A methionine on a helix of the target, a protease inhibitor from Lactobacillales, lay beneath a cluster of phenylalanines from an 84-residue minibinder. Beside it, the two proteins paired strand to strand. All structures and outcomes described here were computed, and none has been checked by experiment.

Target sequence: MEMHFVRTEPEARRIAETFCAENTQTKTPMRVQQLSYPSDTDHSGGELYIYALSPAGFIIVSGDTRAHTILGYSFDNNLDLNHDNVRSMIEAYQTQINSLD

Starting binder: MSKFYFENFLLFDGGFFVFTFVVDENMTEEAFEKVLKFFLLNIEYLESVEAEDEEEEEIKEKYIKRVKENAEEFIEEYEKAKKQ

Backbone model:
């Protein structure tokens, strides 16, 4: 009954930092800068973690170790939840992760 | 378990987004519909972009075709994962 599959925020951050380092070595180093989701008004630990990168970009890390670890990313553009297609994708991830036993 | 990933074709933002999905028998109809909606909204967006010349029109048509092909592949993988 205890949730052994829950990924903590510090673990997700380390995963994002490693992914960033492995995929941007040949230019100005990208840095994981800020947790964009969950926010202070959300529940602690969510189905996923969204990190903003410096100087631009994002990484989405699963909050459940049974799901694919890196769900999405960009090193060129920030994630803009004002776009309906972006919201639909995030909701799809949440739905899929919430369906895991 | 099939891993399936897509590139975002919002090129006019100056870059690409990468999104991935696991498509297997456990994918719910709700999740399937949300991913399908993602594809449809991308097509709608690309169709709304006005090309400045023939080269941009050809590029736009190529990306619309690519998104449609990705959507078709996604639907096929879902149907295979849910086989009767």

That methionine was Met89, and the binder covered it with Phe19, Phe21 and Phe38. The binder's second strand made backbone hydrogen bonds with the target's Leu71 and Tyr73, while its first helix lay along the target from Asp84 to Thr95. Each mutant was built on the current lead, initially this starting design, and compared with it.

The run began with K34N, on the binder's first helix. Lys34 had formed a salt bridge with the target's Glu91, packed against Glu91 and Ala92, and hydrogen-bonded to Ser88 through its backbone. The mutant was predicted to bind worse. Asn34 kept Ala92 and found a hydrogen bond to Thr95, but was apparently too short to stay in touch with Glu91.

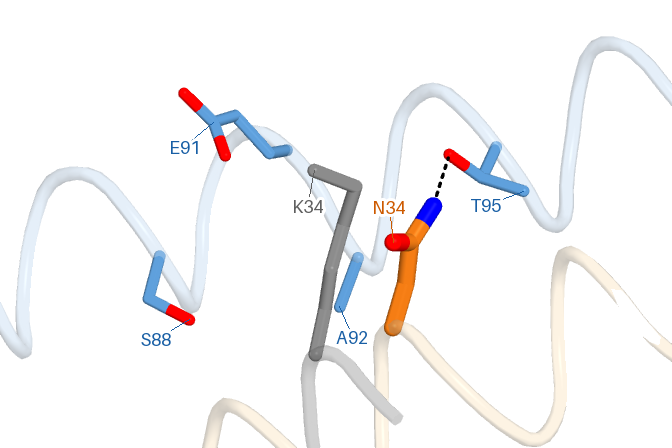
K34N near the target's Ser88, Glu91, Ala92 and Thr95, with the old side chain in gray, the new one in orange and target residues in blue. These views use one predicted model apiece and draw its polar contacts as dashes; the text goes by what most predictions agree on, which may be fewer bonds.

V22E changed a valine on the second strand whose backbone hydrogen-bonded to the target's Gln96. Computed binding went up, and this became the current lead. Glu22 retained that bond and reached the target's His68, a polar loop residue that plausibly suits a long acidic neighbor. Nearby packing also shifted, with the binder's Phe19 trading Tyr93 for Ile60 and its Phe21 trading Met89 for Ala92.

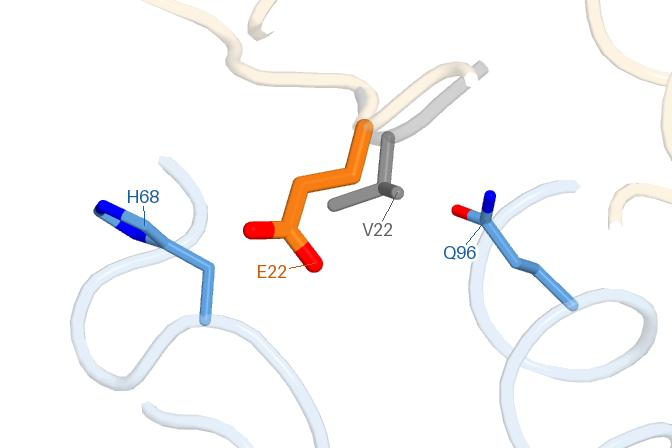
V22E with the target's His68 and Gln96.

Along the same strand, V18P replaced a valine that packed on the target's Tyr73 and paired with its backbone. Predicted binding was weaker. Pro18 kept both interactions, but the binder's Phe16 lost its backbone bond to Ser74, and its Lys3 lost a hydrogen bond to His68. Proline has no amide hydrogen and a constrained backbone, so it may have distorted the pairing strand.

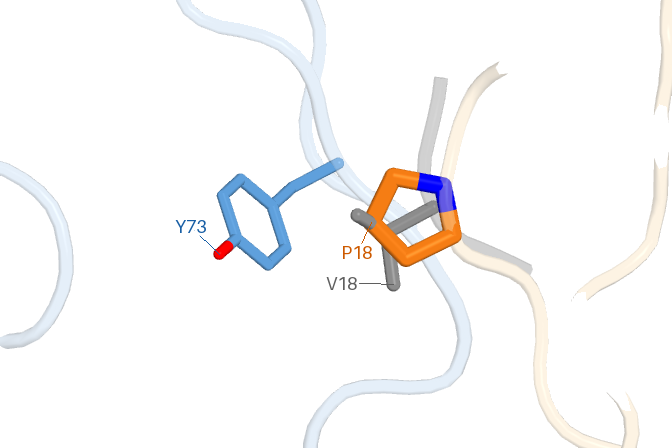
V18P beside the target's Tyr73.

M27D altered a binder loop residue that only grazed the target's Gln96. The substitution was predicted to diminish binding. Asp27 was just as marginal, and elsewhere the binder's Lys3 left His68 while its Glu22 gained a bond to the His68 backbone. The local contacts offered no clear explanation.

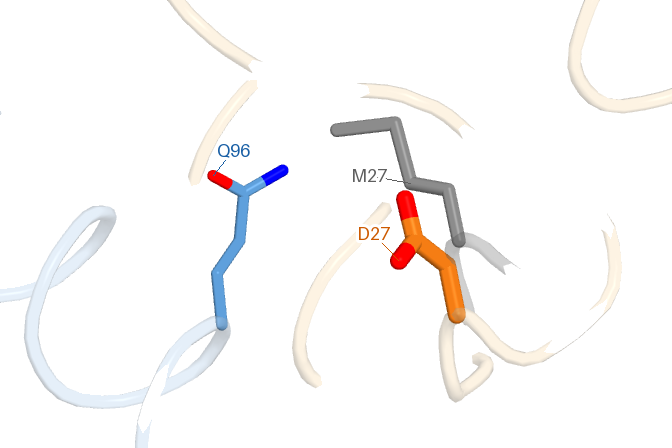
M27D near the target's Gln96.

K34H returned to the lysine, which in the current lead bridged to the target's Glu91 and rested on Ala92 and Thr95. Computed binding was about the same, so lysine stayed. His34 made no salt bridge, but it packed on Glu91 and Ala92 and bonded to Ser88 through its backbone. The ion pair thus seemed dispensable if another side chain could cover Glu91 without repelling it.

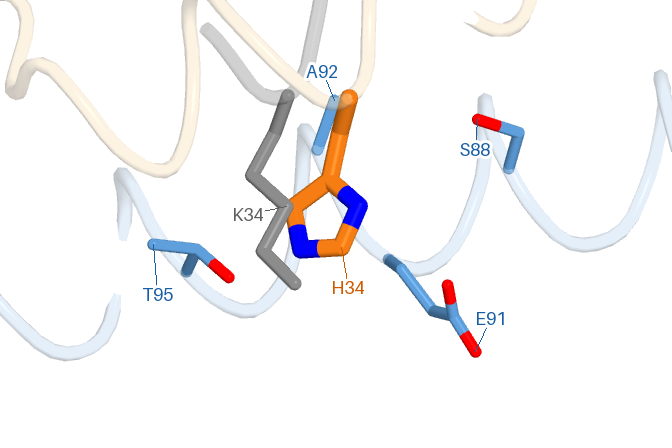
K34H with the target's Ser88, Glu91, Ala92 and Thr95.

In the middle of the second strand, T20M replaced a threonine whose backbone bonded to the target's Leu71 and Tyr93. Predicted binding hardly moved, and the substitution was not kept. Met20 preserved those bonds and added packing on His68 and Ile70, while the binder's Lys3 lost its hydrogen bond to His68. The extra contact may have been offset by that loss or by the cost of ordering a flexible side chain.

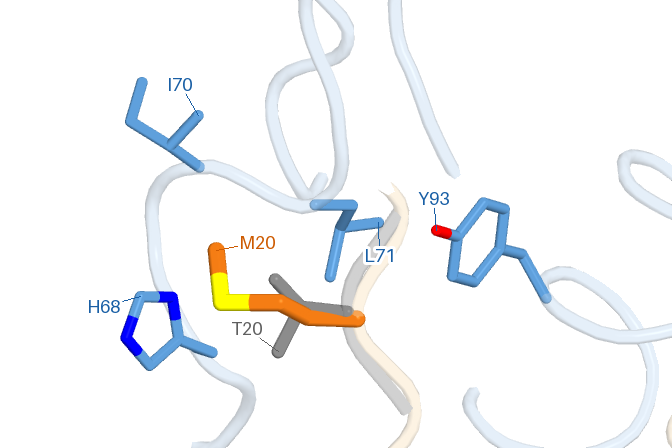
T20M among the target's His68, Ile70, Leu71 and Tyr93.

K34E reversed the charge of the lysine that paired with the target's Glu91. This mutant was predicted to bind worse. Glu34 still lay against Ala92 and Thr95, but it brought a carboxylate close to that of Glu91, and repulsion was the likely cause.

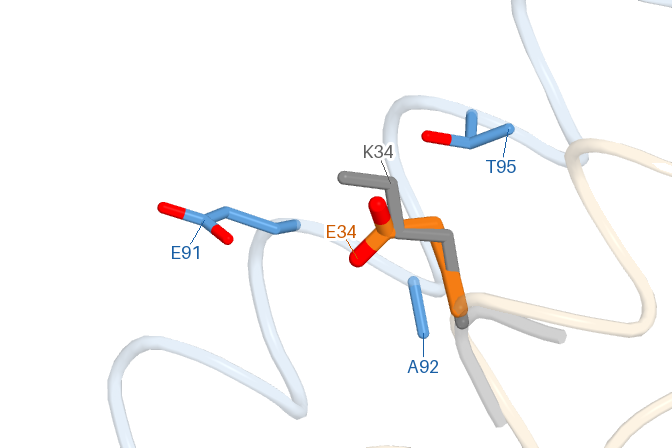
K34E with the target's Glu91, Ala92 and Thr95.

T20I revisited the threonine held by backbone bonds to the target's Leu71 and Tyr93. Predicted binding was stronger, making this the current lead. Ile20 kept the bonds and packed on His68, and the binder's Phe19 and Phe21 regained Tyr93 and Met89, respectively. Methionine had also reached His68, so that contact alone was an unlikely explanation. Isoleucine probably helped by combining a nonpolar surface with the beta branching that favors a strand.

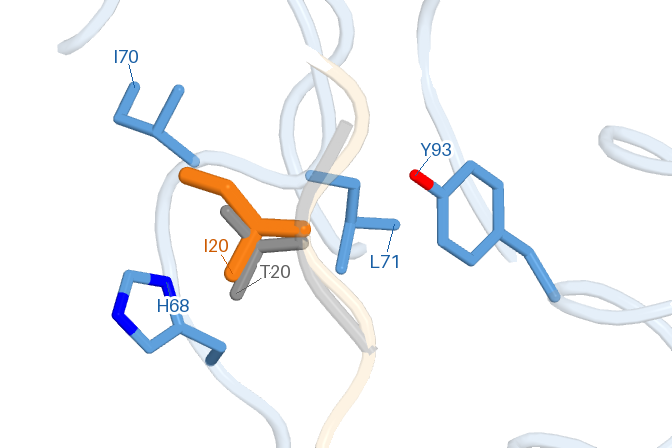
T20I among the target's His68, Ile70, Leu71 and Tyr93.

The double mutant F21Y/A31H changed a strand residue and a helix residue together. Phe21 had packed on the target's Met89, Ala92, Tyr93 and Gln96, and Ala31 on Thr95 and Gln96. Computed binding went down. Tyr21 made no lasting contact with the target, His31 kept only Gln96, and the binder's Asn26 and Thr28 lost their backbone bonds to Gln96. A hydroxyl on a largely nonpolar patch or a ring in place of a methyl could each have disturbed the fit, and their effects could not be separated.

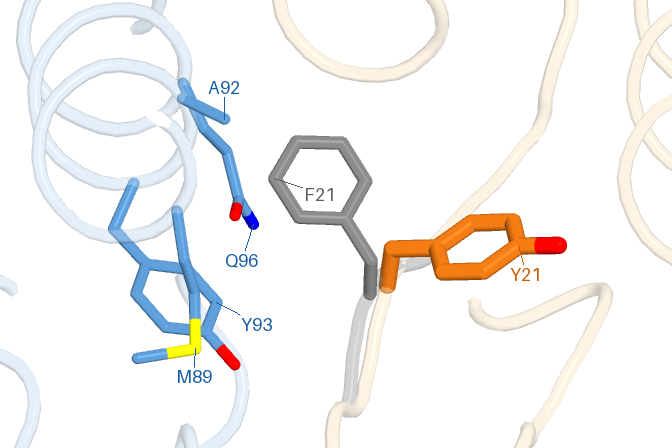
F21Y with the target's Met89, Ala92, Tyr93 and Gln96.

F19L/T28P paired a strand substitution with one in the following loop. Phe19 had sat on the target's Phe58, Met89 and Tyr93, while the backbone of Thr28 bonded to Gln96. The pair was predicted to boost binding and was carried forward. Leu19 kept Phe58 and Met89, Pro28 packed on Gln96 and Ser99, and the binder's Glu22 picked up hydrogen bonds to Gln96 and the His68 backbone. Leucine may have fitted the hydrophobic patch more easily, or proline may have steadied the loop, but neither was tested alone.

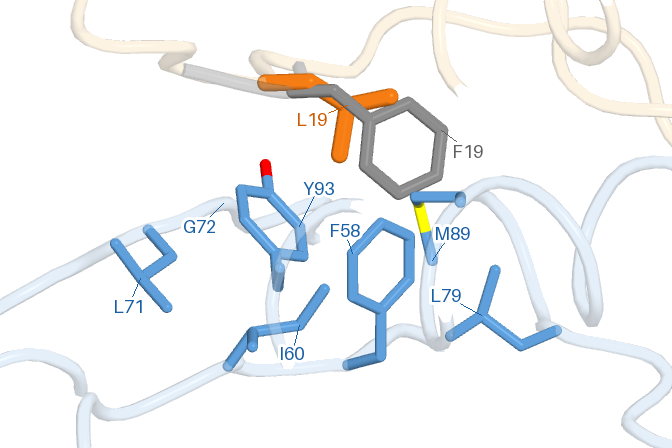
F19L surrounded by the target's Phe58, Ile60, Leu71, Gly72, Leu79, Met89 and Tyr93.

Farther along the first helix, Y45L replaced a tyrosine with no persistent target contact. The mutant was predicted to bind about as well as the current lead and was set aside. Leu45 merely brushed the target's Asn85, probably too lightly to matter.

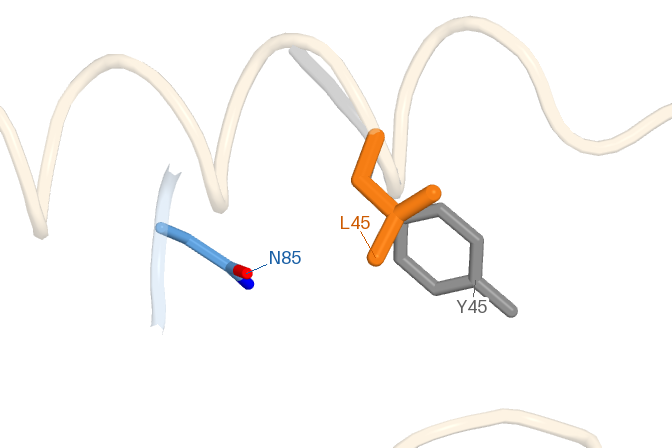
Y45L near the target's Asn85.

A31L enlarged the helix alanine that faced the target's Thr95 and Gln96. Predicted binding was weaker. Leu31 touched the same residues, but the binder's Glu22 came away from His68 and its Pro28 from Gln96. The extra bulk seemed to wedge this end of the interface apart, which would also fit the earlier double mutant containing His31.

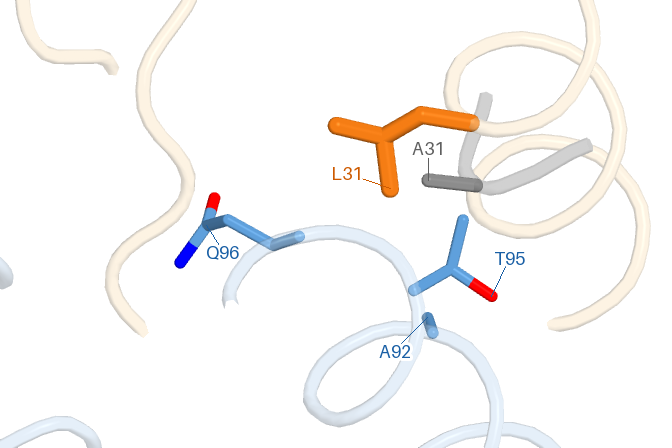
A31L against the target's Ala92, Thr95 and Gln96.

On the first strand, K3I/Y5R replaced a lysine that packed on the target's His68 and a tyrosine that just skimmed it. Computed binding held steady, and neither substitution was retained. Ile3 took over the packing on His68, while Arg5 came only faintly into contact with Tyr73. This edge of the interface appeared tolerant of quite different chemistry.

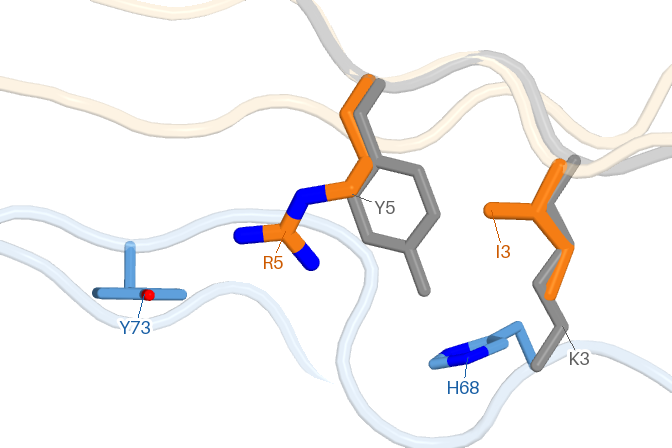
K3I/Y5R with the target's His68 and Tyr73.

K65A shortened a lysine on the binder's second helix that had no regular contact with the target. Predicted binding was essentially unchanged, and the current lead stood. Ala65 was likewise out of reach, so there was little at the interface to gain or lose.

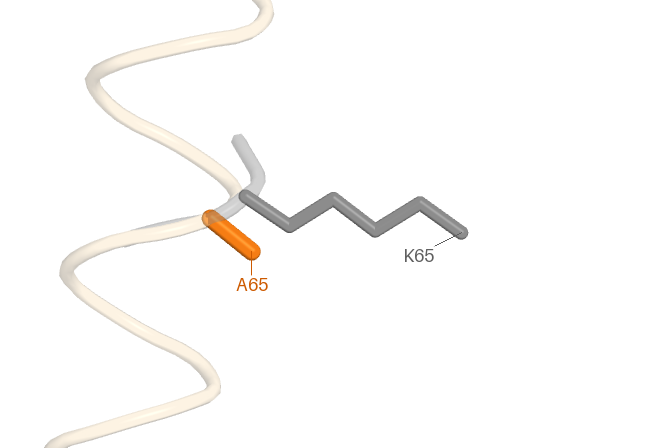
K65A, with no target residue close enough to be drawn.

V18F put an aromatic ring in place of the valine that paired with and packed on the target's Tyr73. The mutant was predicted to bind much as before and was not adopted. Phe18 made the same contacts, and the binder's neighboring Phe17 picked up Asn77. Taken with the proline mutant, this suggested that backbone geometry mattered more here than side-chain size.

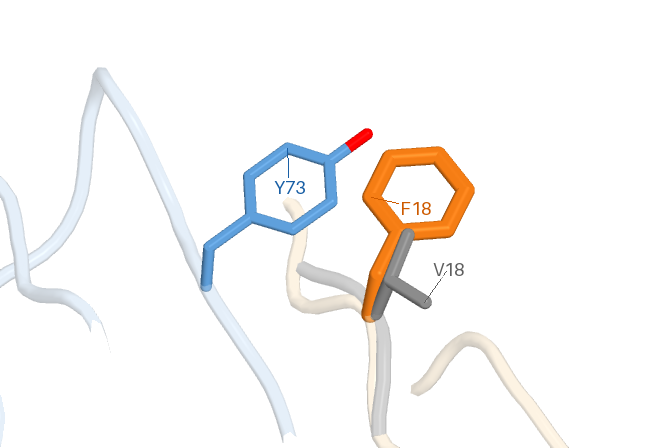
V18F beside the target's Tyr73.

In the loop before the second strand, G14H gave a side chain to a glycine at the fringe of the target's Asn77. Computed binding stayed level, so glycine remained. His14 only glanced against Asp76, apparently too distant to form a useful interaction.

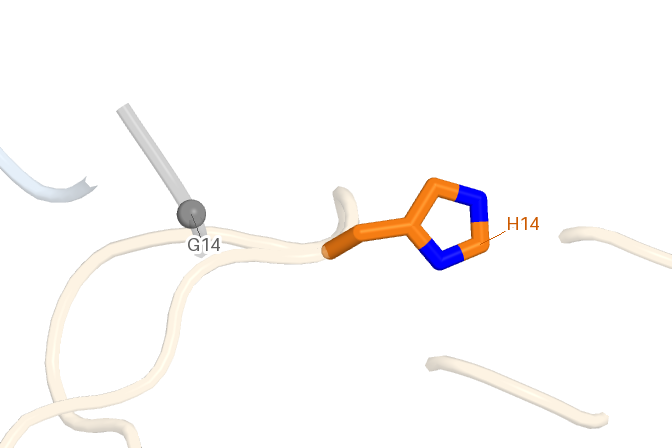
G14H, with the old binder laid onto the new pose and no target residue close enough to be drawn.

F17T removed a ring on the second strand that packed on the target's Phe58 and Ser74. There was no appreciable change in predicted binding, and the current lead was kept. Thr17 still touched Phe58 and added a hydrogen bond to Asn77, which may have compensated for its smaller surface.

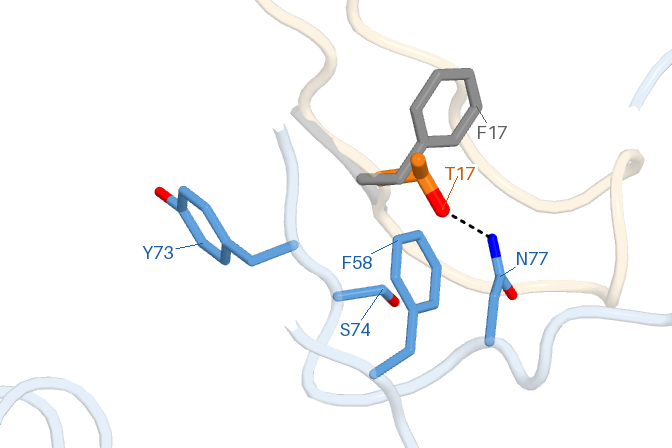
F17T with the target's Phe58, Tyr73, Ser74 and Asn77.

K3N shortened the first-strand lysine lying against the target's His68. Predicted binding was again about the same, and lysine stayed. Asn3 made no sustained contact, but the binder's Phe4 now packed on His68, perhaps filling in for it.

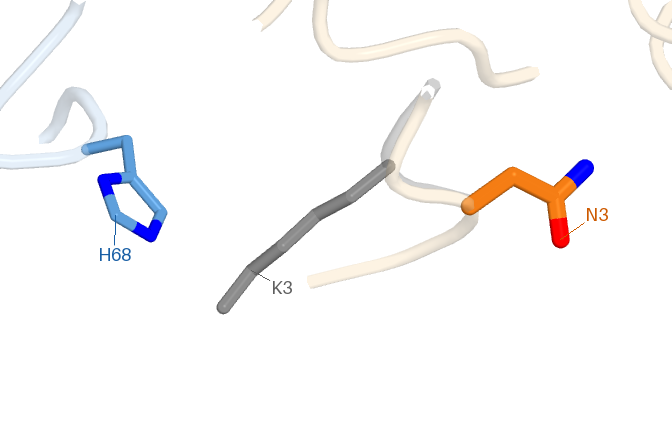
K3N near the target's His68.

The best design overall was therefore F19L/T20I/V22E/T28P. It was predicted to bind far better than the starting design, and its interface was modelled with confidence.

Final binder: MSKFYFENFLLFDGGFFVLIFEVDENMPEEAFEKVLKFFLLNIEYLESVEAEDEEEEEIKEKYIKRVKENAEEFIEEYEKAKKQ

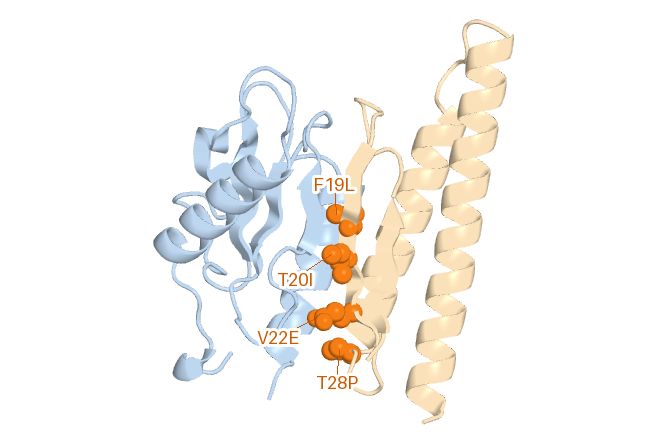
The whole final complex, with the target in pale blue, the binder in pale orange and side chains that differ from the start as orange spheres.

For this target, the predictions favored a regular binder strand, paired through positions 18 and 20 with the target's Tyr73 and Leu71. Valine or phenylalanine served at 18, whereas proline was unfavorable, and branched, nonpolar isoleucine did best at 20. The target's hydrophobic patch of Phe58, Met89 and Tyr93 was covered by the binder's Leu19, Phe21 and Phe38, although Phe38 was never varied. Glutamate at 22 was favored beside the target's His68. Proline at 28 lay against Gln96 and Ser99, with its predicted benefit known only in combination with Leu19.

On the binder's helix, the predictions favored a small residue at 31, facing the target's Thr95 and Gln96, and lysine or histidine at 34, beside Glu91. They argued against bulk at 31, asparagine or glutamate at 34, aspartate at 27 and, less certainly, tyrosine at 21. Binder positions 3, 5, 14, 17, 45 and 65 accepted the substitutions tried with little change in computed binding.